The target is NADH dehydrogenase from unclassified Candidatus Gracilibacteria, possibly a single domain of it.

Target sequence: MQKIIKVCTGKRCSEKFSGYIIKRLEADKKFYHYDENIKIEPSACMGRCENGPNVNFDDEVIGQQNPIKSSEILRKKIEEWKKSN

Starting minibinder: SDSDREEIEELLQMIAQMVEYDRKILKEIAGNEEEKEEFLEERFDILVEMIKALFKKAKKFGIYEDIKKKAKEIFAAAGLDKEWEIIIKKVQ

Backbone model:
């Protein structure tokens, strides 16, 4: 089953460079050879944009993200998801 | 003004964090040239884009030379001088 990661591209999150989070996570999933198991999508405001950039890692929204924080979380999630399947 | 300065500093900080994180990964995959090449190919384009944006903002705000020096120092501190030279050629 494919995992969905949503990155907020609303105005406030985009002002904090959320677009680079998307680019980084796209590179990460290819680098970890998990490309077909993850879909990364831009998303409208998820609420609480003052805590942005917000990223939904399948079923968990995490705020105050940047490309590095999101990259580390994704790496750990992939390790967990590989062990579960 | 203050908003422009904050954007430049925030972007520079993101670049510094990404360079340091990528340095750690490159150290972990040392000895696997195929994996290193793949990592650099995928990750360097993002850094090129970020540095292009940084320089555009720095030129508009009138602090380009200072910001360019800081960015170069970030790569030098990480031991990535060769990678800096590759990136700066692509940014120009």

All structures here are computer models, and every effect on binding is predicted from them rather than measured.

The first variant combines Met14Glu in the binder's first helix with Ile46Glu and Ala53Leu in its second. Met14 rests on the target's Phe17, Ile46 lies against its Lys23 and Arg24, and Ala53 grazes its Tyr20. Predicted affinity falls sharply, and no reliable binding arrangement emerges. Putting charges in place of hydrophobic contacts may be the cost, though the replacements cannot be judged separately.

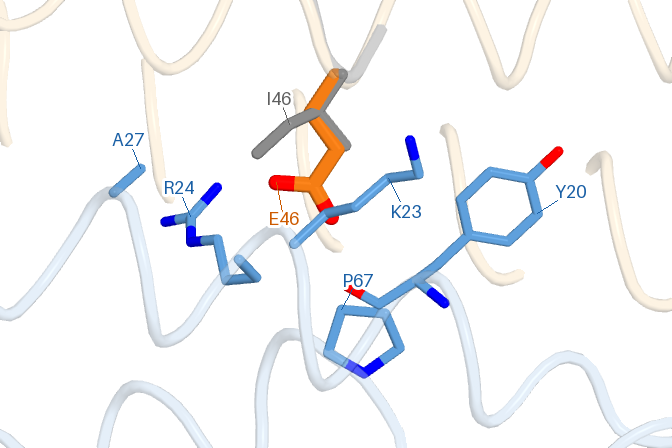
Ile46Glu overlaid on the earlier pose near target Tyr20, Lys23 and Arg24, with the old side chain gray, the new one orange and target residues blue. Here and below, any dashes link polar atoms that lie close in one sampled model; only those that persist from model to model count as bonds in the text.

Next come Asp22Pro, Phe39Met and Arg43Lys. Asp22 and Arg43 form salt bridges with the target's Arg24 and Asp28, respectively, while Phe39 meets its Phe31. The result is a large predicted loss, with the binder's placement uncertain. Proline is a plausible culprit, since it removes a charge pair and tends to disrupt helices.

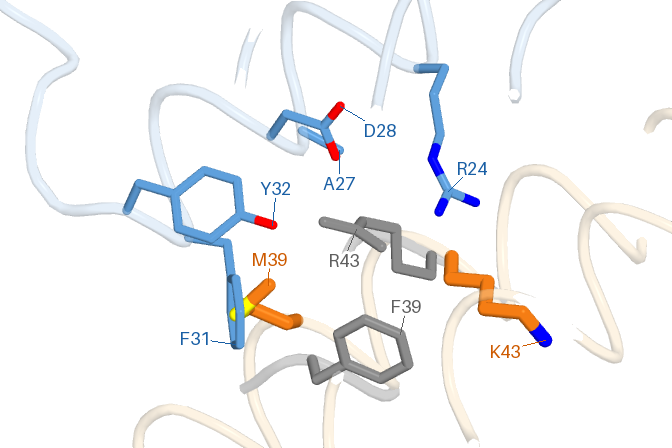
Arg43Lys and Phe39Met overlaid on the earlier pose, near target Arg24, Asp28 and Phe31.

Tyr21Lys replaces a ring that leans on the target's Ile68 and hydrogen-bonds to its Glu72. Predicted affinity holds about steady, so the starting sequence remains the working design. Lysine forms a salt bridge with Glu72, which may compensate for the lost ring contact.

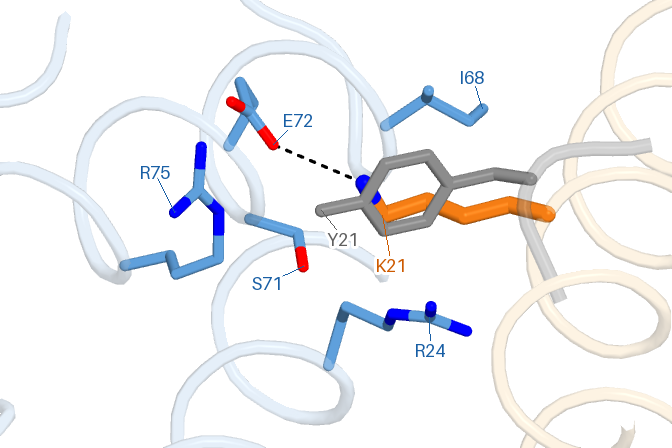
Tyr21Lys beside target Ile68 and Glu72.

Gln17Ile, Asp22Trp and Met50Tyr alter the hydrogen-bond partner of target Asn66, the salt-bridge partner of target Arg24 and a neighbor of target Tyr20. This variant ranks much worse and cannot be docked with any certainty. Losing polar pairings while adding bulky rings probably spoils the fit.

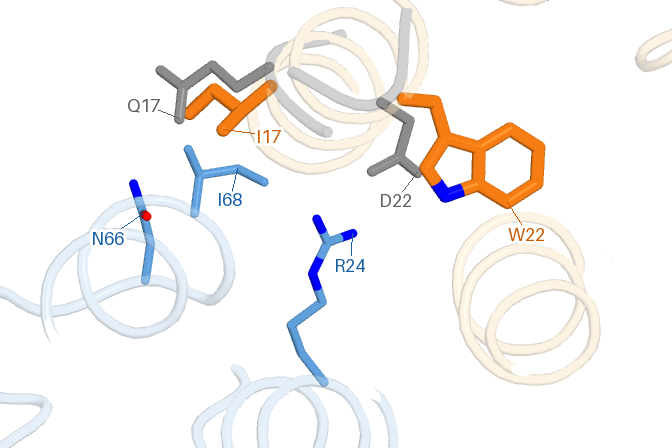
Gln17Ile and Asp22Trp overlaid on the earlier pose, near target Arg24, Asn66 and Ile68.

Glu38Arg changes a second-helix residue that only brushes the target's Lys30 and His33. Predicted affinity rises, and this becomes the working design. Arginine lies against target Phe31 and His33, hydrogen-bonding to His33 and to the backbone of Lys30 and Phe31. Its length and hydrogen-donating tip likely let it reach backbone oxygens that glutamate cannot pair with.

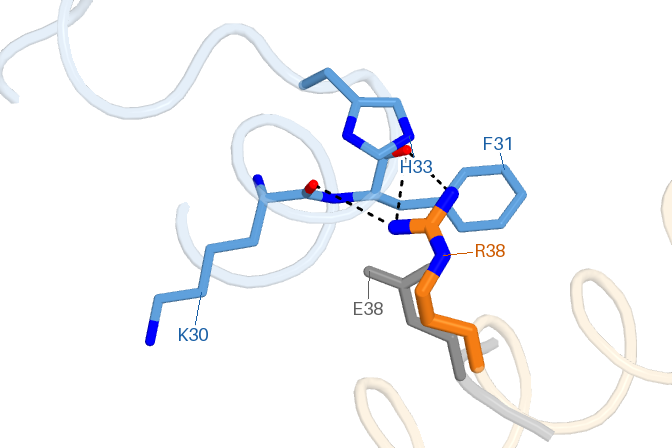
Glu38Arg with target Lys30, Phe31 and His33.

With Arg38 in place, Glu49Pro replaces a residue that lies along the target's Lys23 and forms a salt bridge with it. The predicted effect is negative. Proline makes only a glancing contact with target Tyr20, and the loss probably reflects the missing charge pair, strain in the second helix, or both.

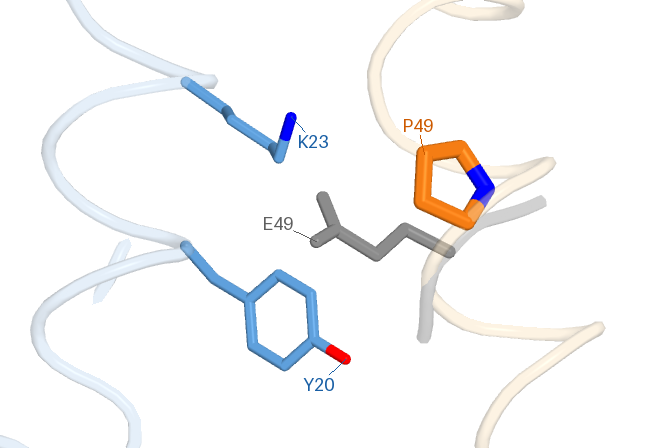
Glu49Pro near target Tyr20 and Lys23.

Phe39Tyr adds a hydroxyl to the binder ring that sits against target Phe31. The variant ranks about level with the working design and is not kept. Tyrosine preserves that contact and hydrogen-bonds to target Arg24, but the binder's Glu42 loses its bond to the Phe31 backbone, so the changes may cancel.

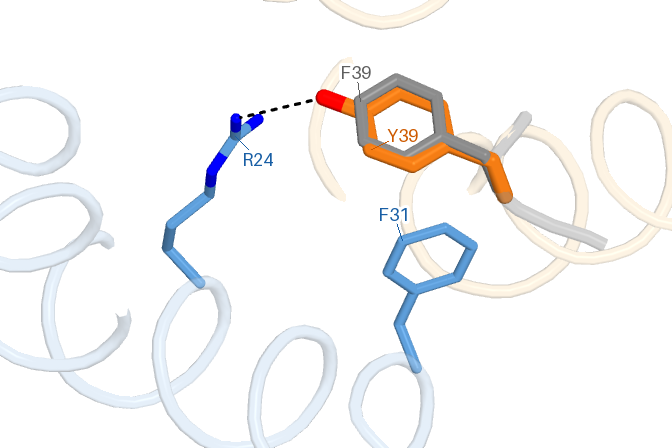
Phe39Tyr between target Arg24 and Phe31.

Lys59Arg concerns a second-helix position with no lasting hold on the target. Predicted affinity is essentially unchanged, and Lys59 stays. Arginine finds no regular partner either, as might be expected for a like-for-like swap away from the interface.

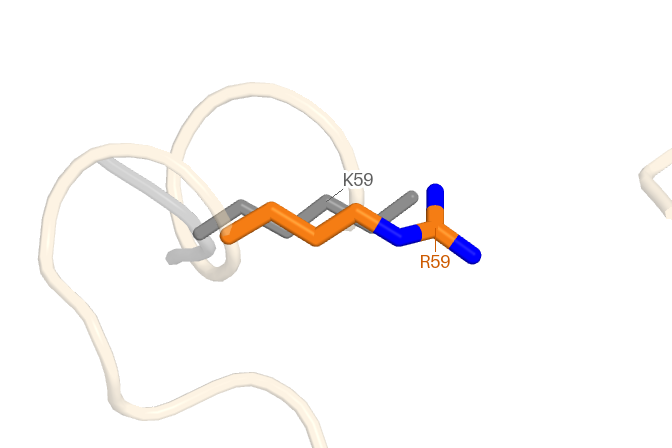
Lys59Arg, with no target residue close enough to draw.

Another variant brings together Glu10Met, Glu42Ala and Ile46Val. Glu10 touches target Phe17, Glu42 contacts target Lys30 and Phe31 and bonds to the latter's backbone, and Ile46 spans target Lys23 and Arg24. Predicted affinity decreases. Met10 still meets Phe17, but Ala42 reaches only target Ala27, and Val46 keeps Lys23 without Arg24. The shorter side chains may leave this stretch of the target less well covered.

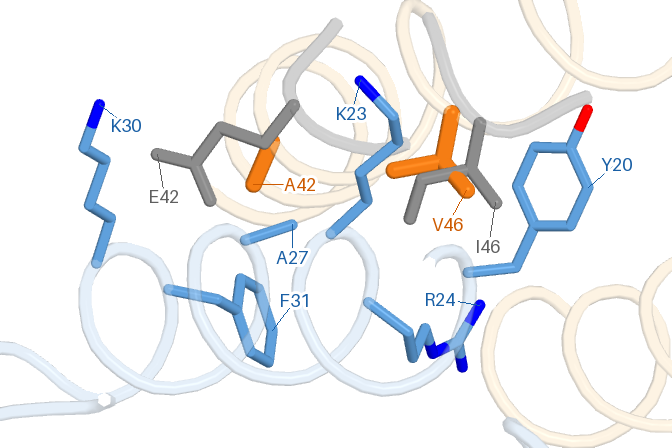
Ile46Val and Glu42Ala near target Lys23, Arg24, Ala27, Lys30 and Phe31.

Phe39Tyr and Ile46Val return, now with Arg43Asp. The original residues cover the target's Phe31, Lys23 and Arg24, and Arg43 pairs with its Asp28. The predicted effect is strongly negative, leaving no dependable model of the complex. Because Tyr39 was tolerated alone, suspicion falls on the others, especially Asp43, which would set a negative charge against Asp28.

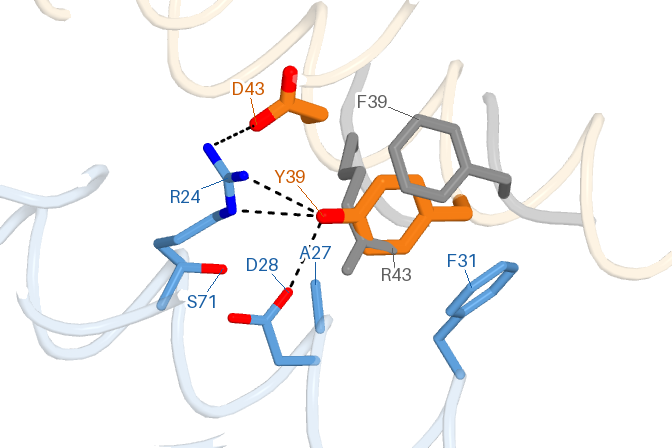
Arg43Asp and Phe39Tyr near target Arg24, Asp28 and Phe31.

Glu35Val changes a second-helix residue bordering target Phe31. It ranks worse. Valine still touches the ring, but the binder's Arg38 loses its hydrogen bond to the backbone of target Lys30. Glutamate may help position that arginine, one helical turn away, and valine is also less comfortable in a helix.

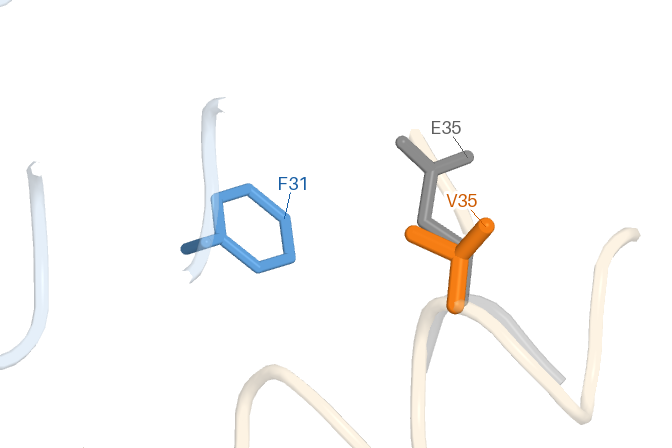
Glu35Val beside target Phe31.

Leu11Val, Tyr21Phe and Glu35Gln arrive together. Leu11 skims the target's Phe17 and Tyr20, Tyr21 rests against its Arg24 and Ile68, and Glu35 adjoins its Phe31. Predicted affinity falls steeply, and the binder finds no convincing position. The known contacts do not explain so large a response to such conservative replacements.

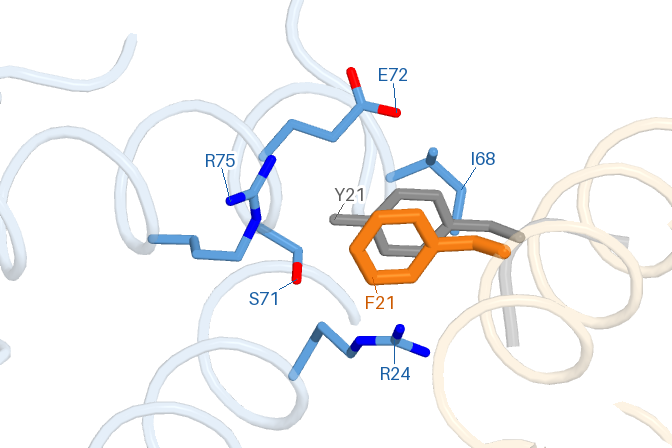
Tyr21Phe near target Arg24, Ile68 and Glu72.

Ile29Leu, Ala53Glu and Lys57Arg all lie at the margins: Ile29 just reaches target Phe31, Ala53 just reaches target Tyr20, and Lys57 has no consistent partner. The outcome is a predicted gain, and all three join Arg38 in the working design. Leu29 and Glu53 remain peripheral, while Arg57 settles against target Phe17. Elsewhere, the binder's Leu11 engages Phe17 and its Glu42 forms a salt bridge with target Lys30. Fuller coverage of Phe17 could be the reason, but no replacement is isolated.

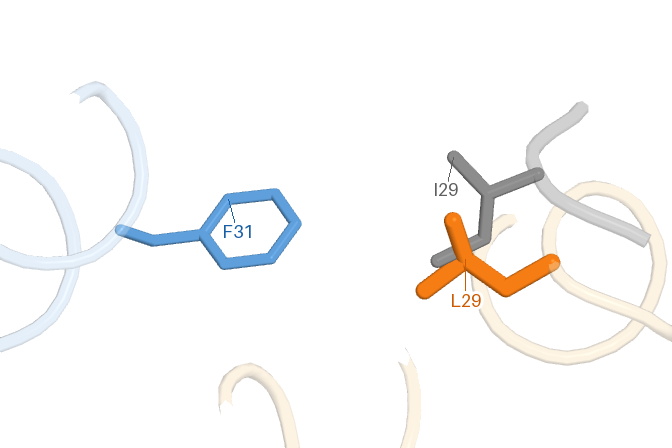
Ile29Leu near target Phe31.

On this background come Glu10Gln, Gln17Val and Ile46Gln. Glu10 touches the target's Phe17, Gln17 bonds to its Asn66 and contacts its Ile68, and Ile46 lies across its Lys23 and Arg24. Predicted affinity decreases. Gln10 keeps its contact, and Gln46 adds hydrogen bonds to target Arg24 and the Tyr20 backbone, but Val17 retains only Ile68. The new bonds apparently fail to repay the lost Asn66 link or the reduced hydrophobicity at position 46.

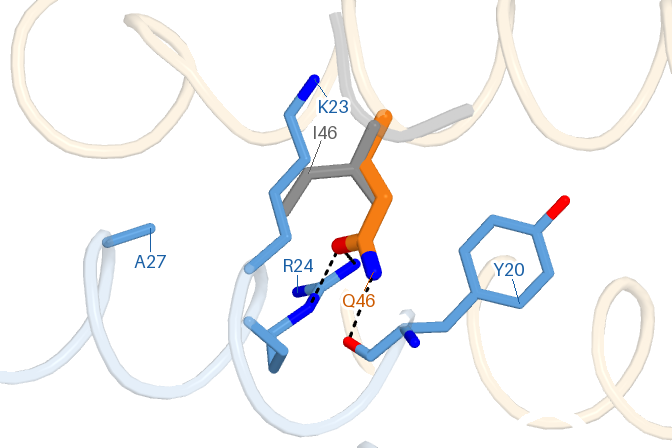
Ile46Gln with target Tyr20, Lys23 and Arg24.

Glu7Val, Met18Arg and Glu49Arg form the next set. Glu7 sits at the fringe of target Glu15 and Phe17, Met18 nestles against target Pro67 and Ile68, and Glu49 pairs with target Lys23. A large predicted loss follows, with no trustworthy bound structure. Arg18 would push a charge into a hydrophobic patch, and Arg49 would face a like charge, so either could be responsible.

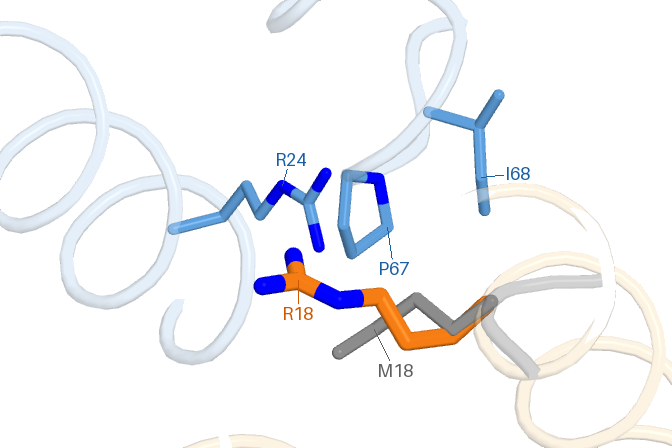
Met18Arg overlaid on the earlier pose, near target Arg24, Pro67 and Ile68.

Leu11Val is now paired with Glu35Ala and Arg38His. Leu11 contacts the target's Phe17 and Tyr20, Glu35 is only loosely near its Phe31, and Arg38 bonds to its His33 and Phe31 backbone. The variant ranks far worse, and its orientation on the target is unresolved. Histidine is probably too short to reproduce arginine's bonds, although Val11 also appeared in an earlier large predicted loss.

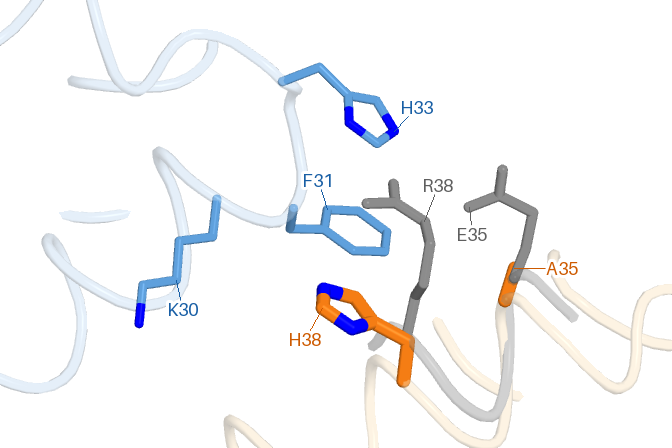
Arg38His and Glu35Ala near target Lys30, Phe31 and His33.

Glu10Gln, Glu42Arg and Glu53Gln each remove a negative charge. Glu10 adjoins target Phe17, Glu42 has its salt bridge with target Lys30, and Glu53 grazes target Tyr20. The predicted effect is neutral, and the working design stands. Gln10 gains a hydrogen bond to the backbone of target Lys16, Gln53 stays marginal, and Arg42 lies against target Ala27 and Lys30. The added contacts may offset the repulsion from Lys30.

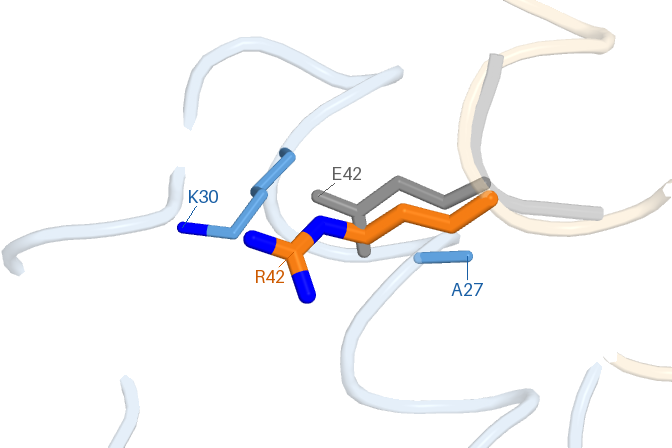
Glu42Arg beside target Ala27 and Lys30.

Glu7Lys, Phe39Tyr and Asp45Lys are tried together. Glu7 makes only light contact with target Glu15 and Phe17, Phe39 rests on target Phe31, and Asp45 has no stable partner. Predicted affinity increases, and all three are kept. Lys7 lies along Phe17 and hydrogen-bonds to the Glu15 backbone, Tyr39 again bonds to target Arg24, and Lys45 remains unengaged. Since Tyr39 alone was neutral on an earlier background, Lys7 is an appealing explanation, but its contribution is not separated from the others.

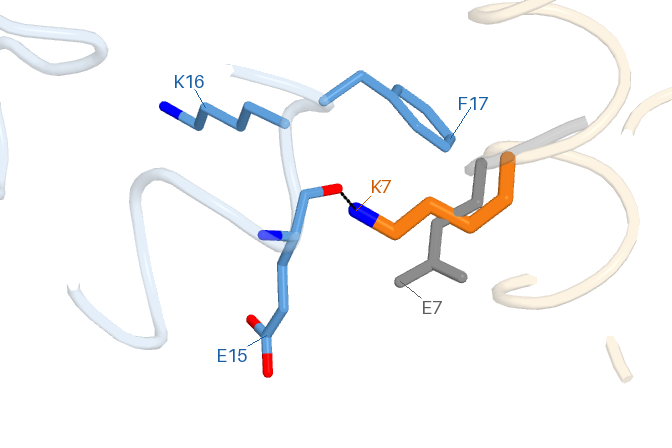
Glu7Lys with target Glu15, Lys16 and Phe17.

This is the best design overall, with a confidently modelled interface and a large predicted gain over the start. It carries Glu7Lys, Ile29Leu, Glu38Arg, Phe39Tyr, Asp45Lys, Ala53Glu and Lys57Arg.

Final sequence: SDSDREKIEELLQMIAQMVEYDRKILKELAGNEEEKERYLEERFKILVEMIKELFKRAKKFGIYEDIKKKAKEIFAAAGLDKEWEIIIKKVQ

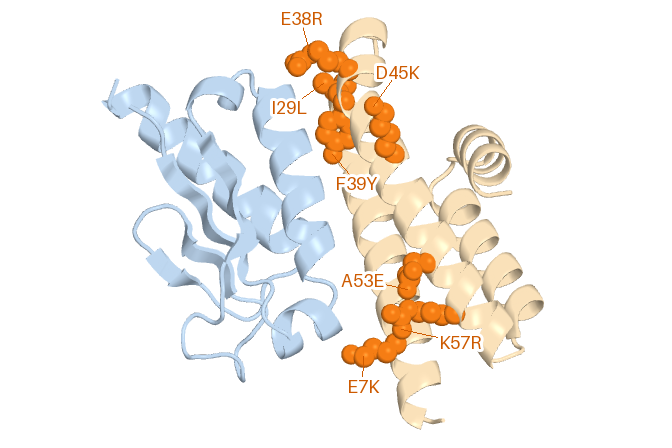
The whole final complex, with the target pale blue, the binder pale orange and side chains that differ from the start as orange spheres.

For this target, the predictions favor a hydrophobic center with matched charges around it. Binder Leu11, Met14, Met18 and Met50 cover the target's Phe17, Tyr20, Pro67 and Ile68, and Ile46 lies along its Lys23. Acidic residues at binder positions 22 and 49 answer target Arg24 and Lys23, Arg43 answers target Asp28, and Gln17 supplies a hydrogen bond to target Asn66. Position 21 accepts tyrosine or lysine opposite target Glu72, and position 39 accepts either phenylalanine or tyrosine against target Phe31.

At the edges, the models favor long, positively charged side chains that can lie against rings or donate hydrogen bonds to the backbone. Arg38, beside target Phe31 and His33, has the clearest support, while Lys7 and Arg57, beside target Phe17, are supported only in combinations. The predictions argue against proline in the contact helices and valine at position 35. On the weaker evidence of combined replacements, they also discourage charges in the hydrophobic center, shorter side chains at positions 11, 38 and 46, and charge reversal at 43 or 49.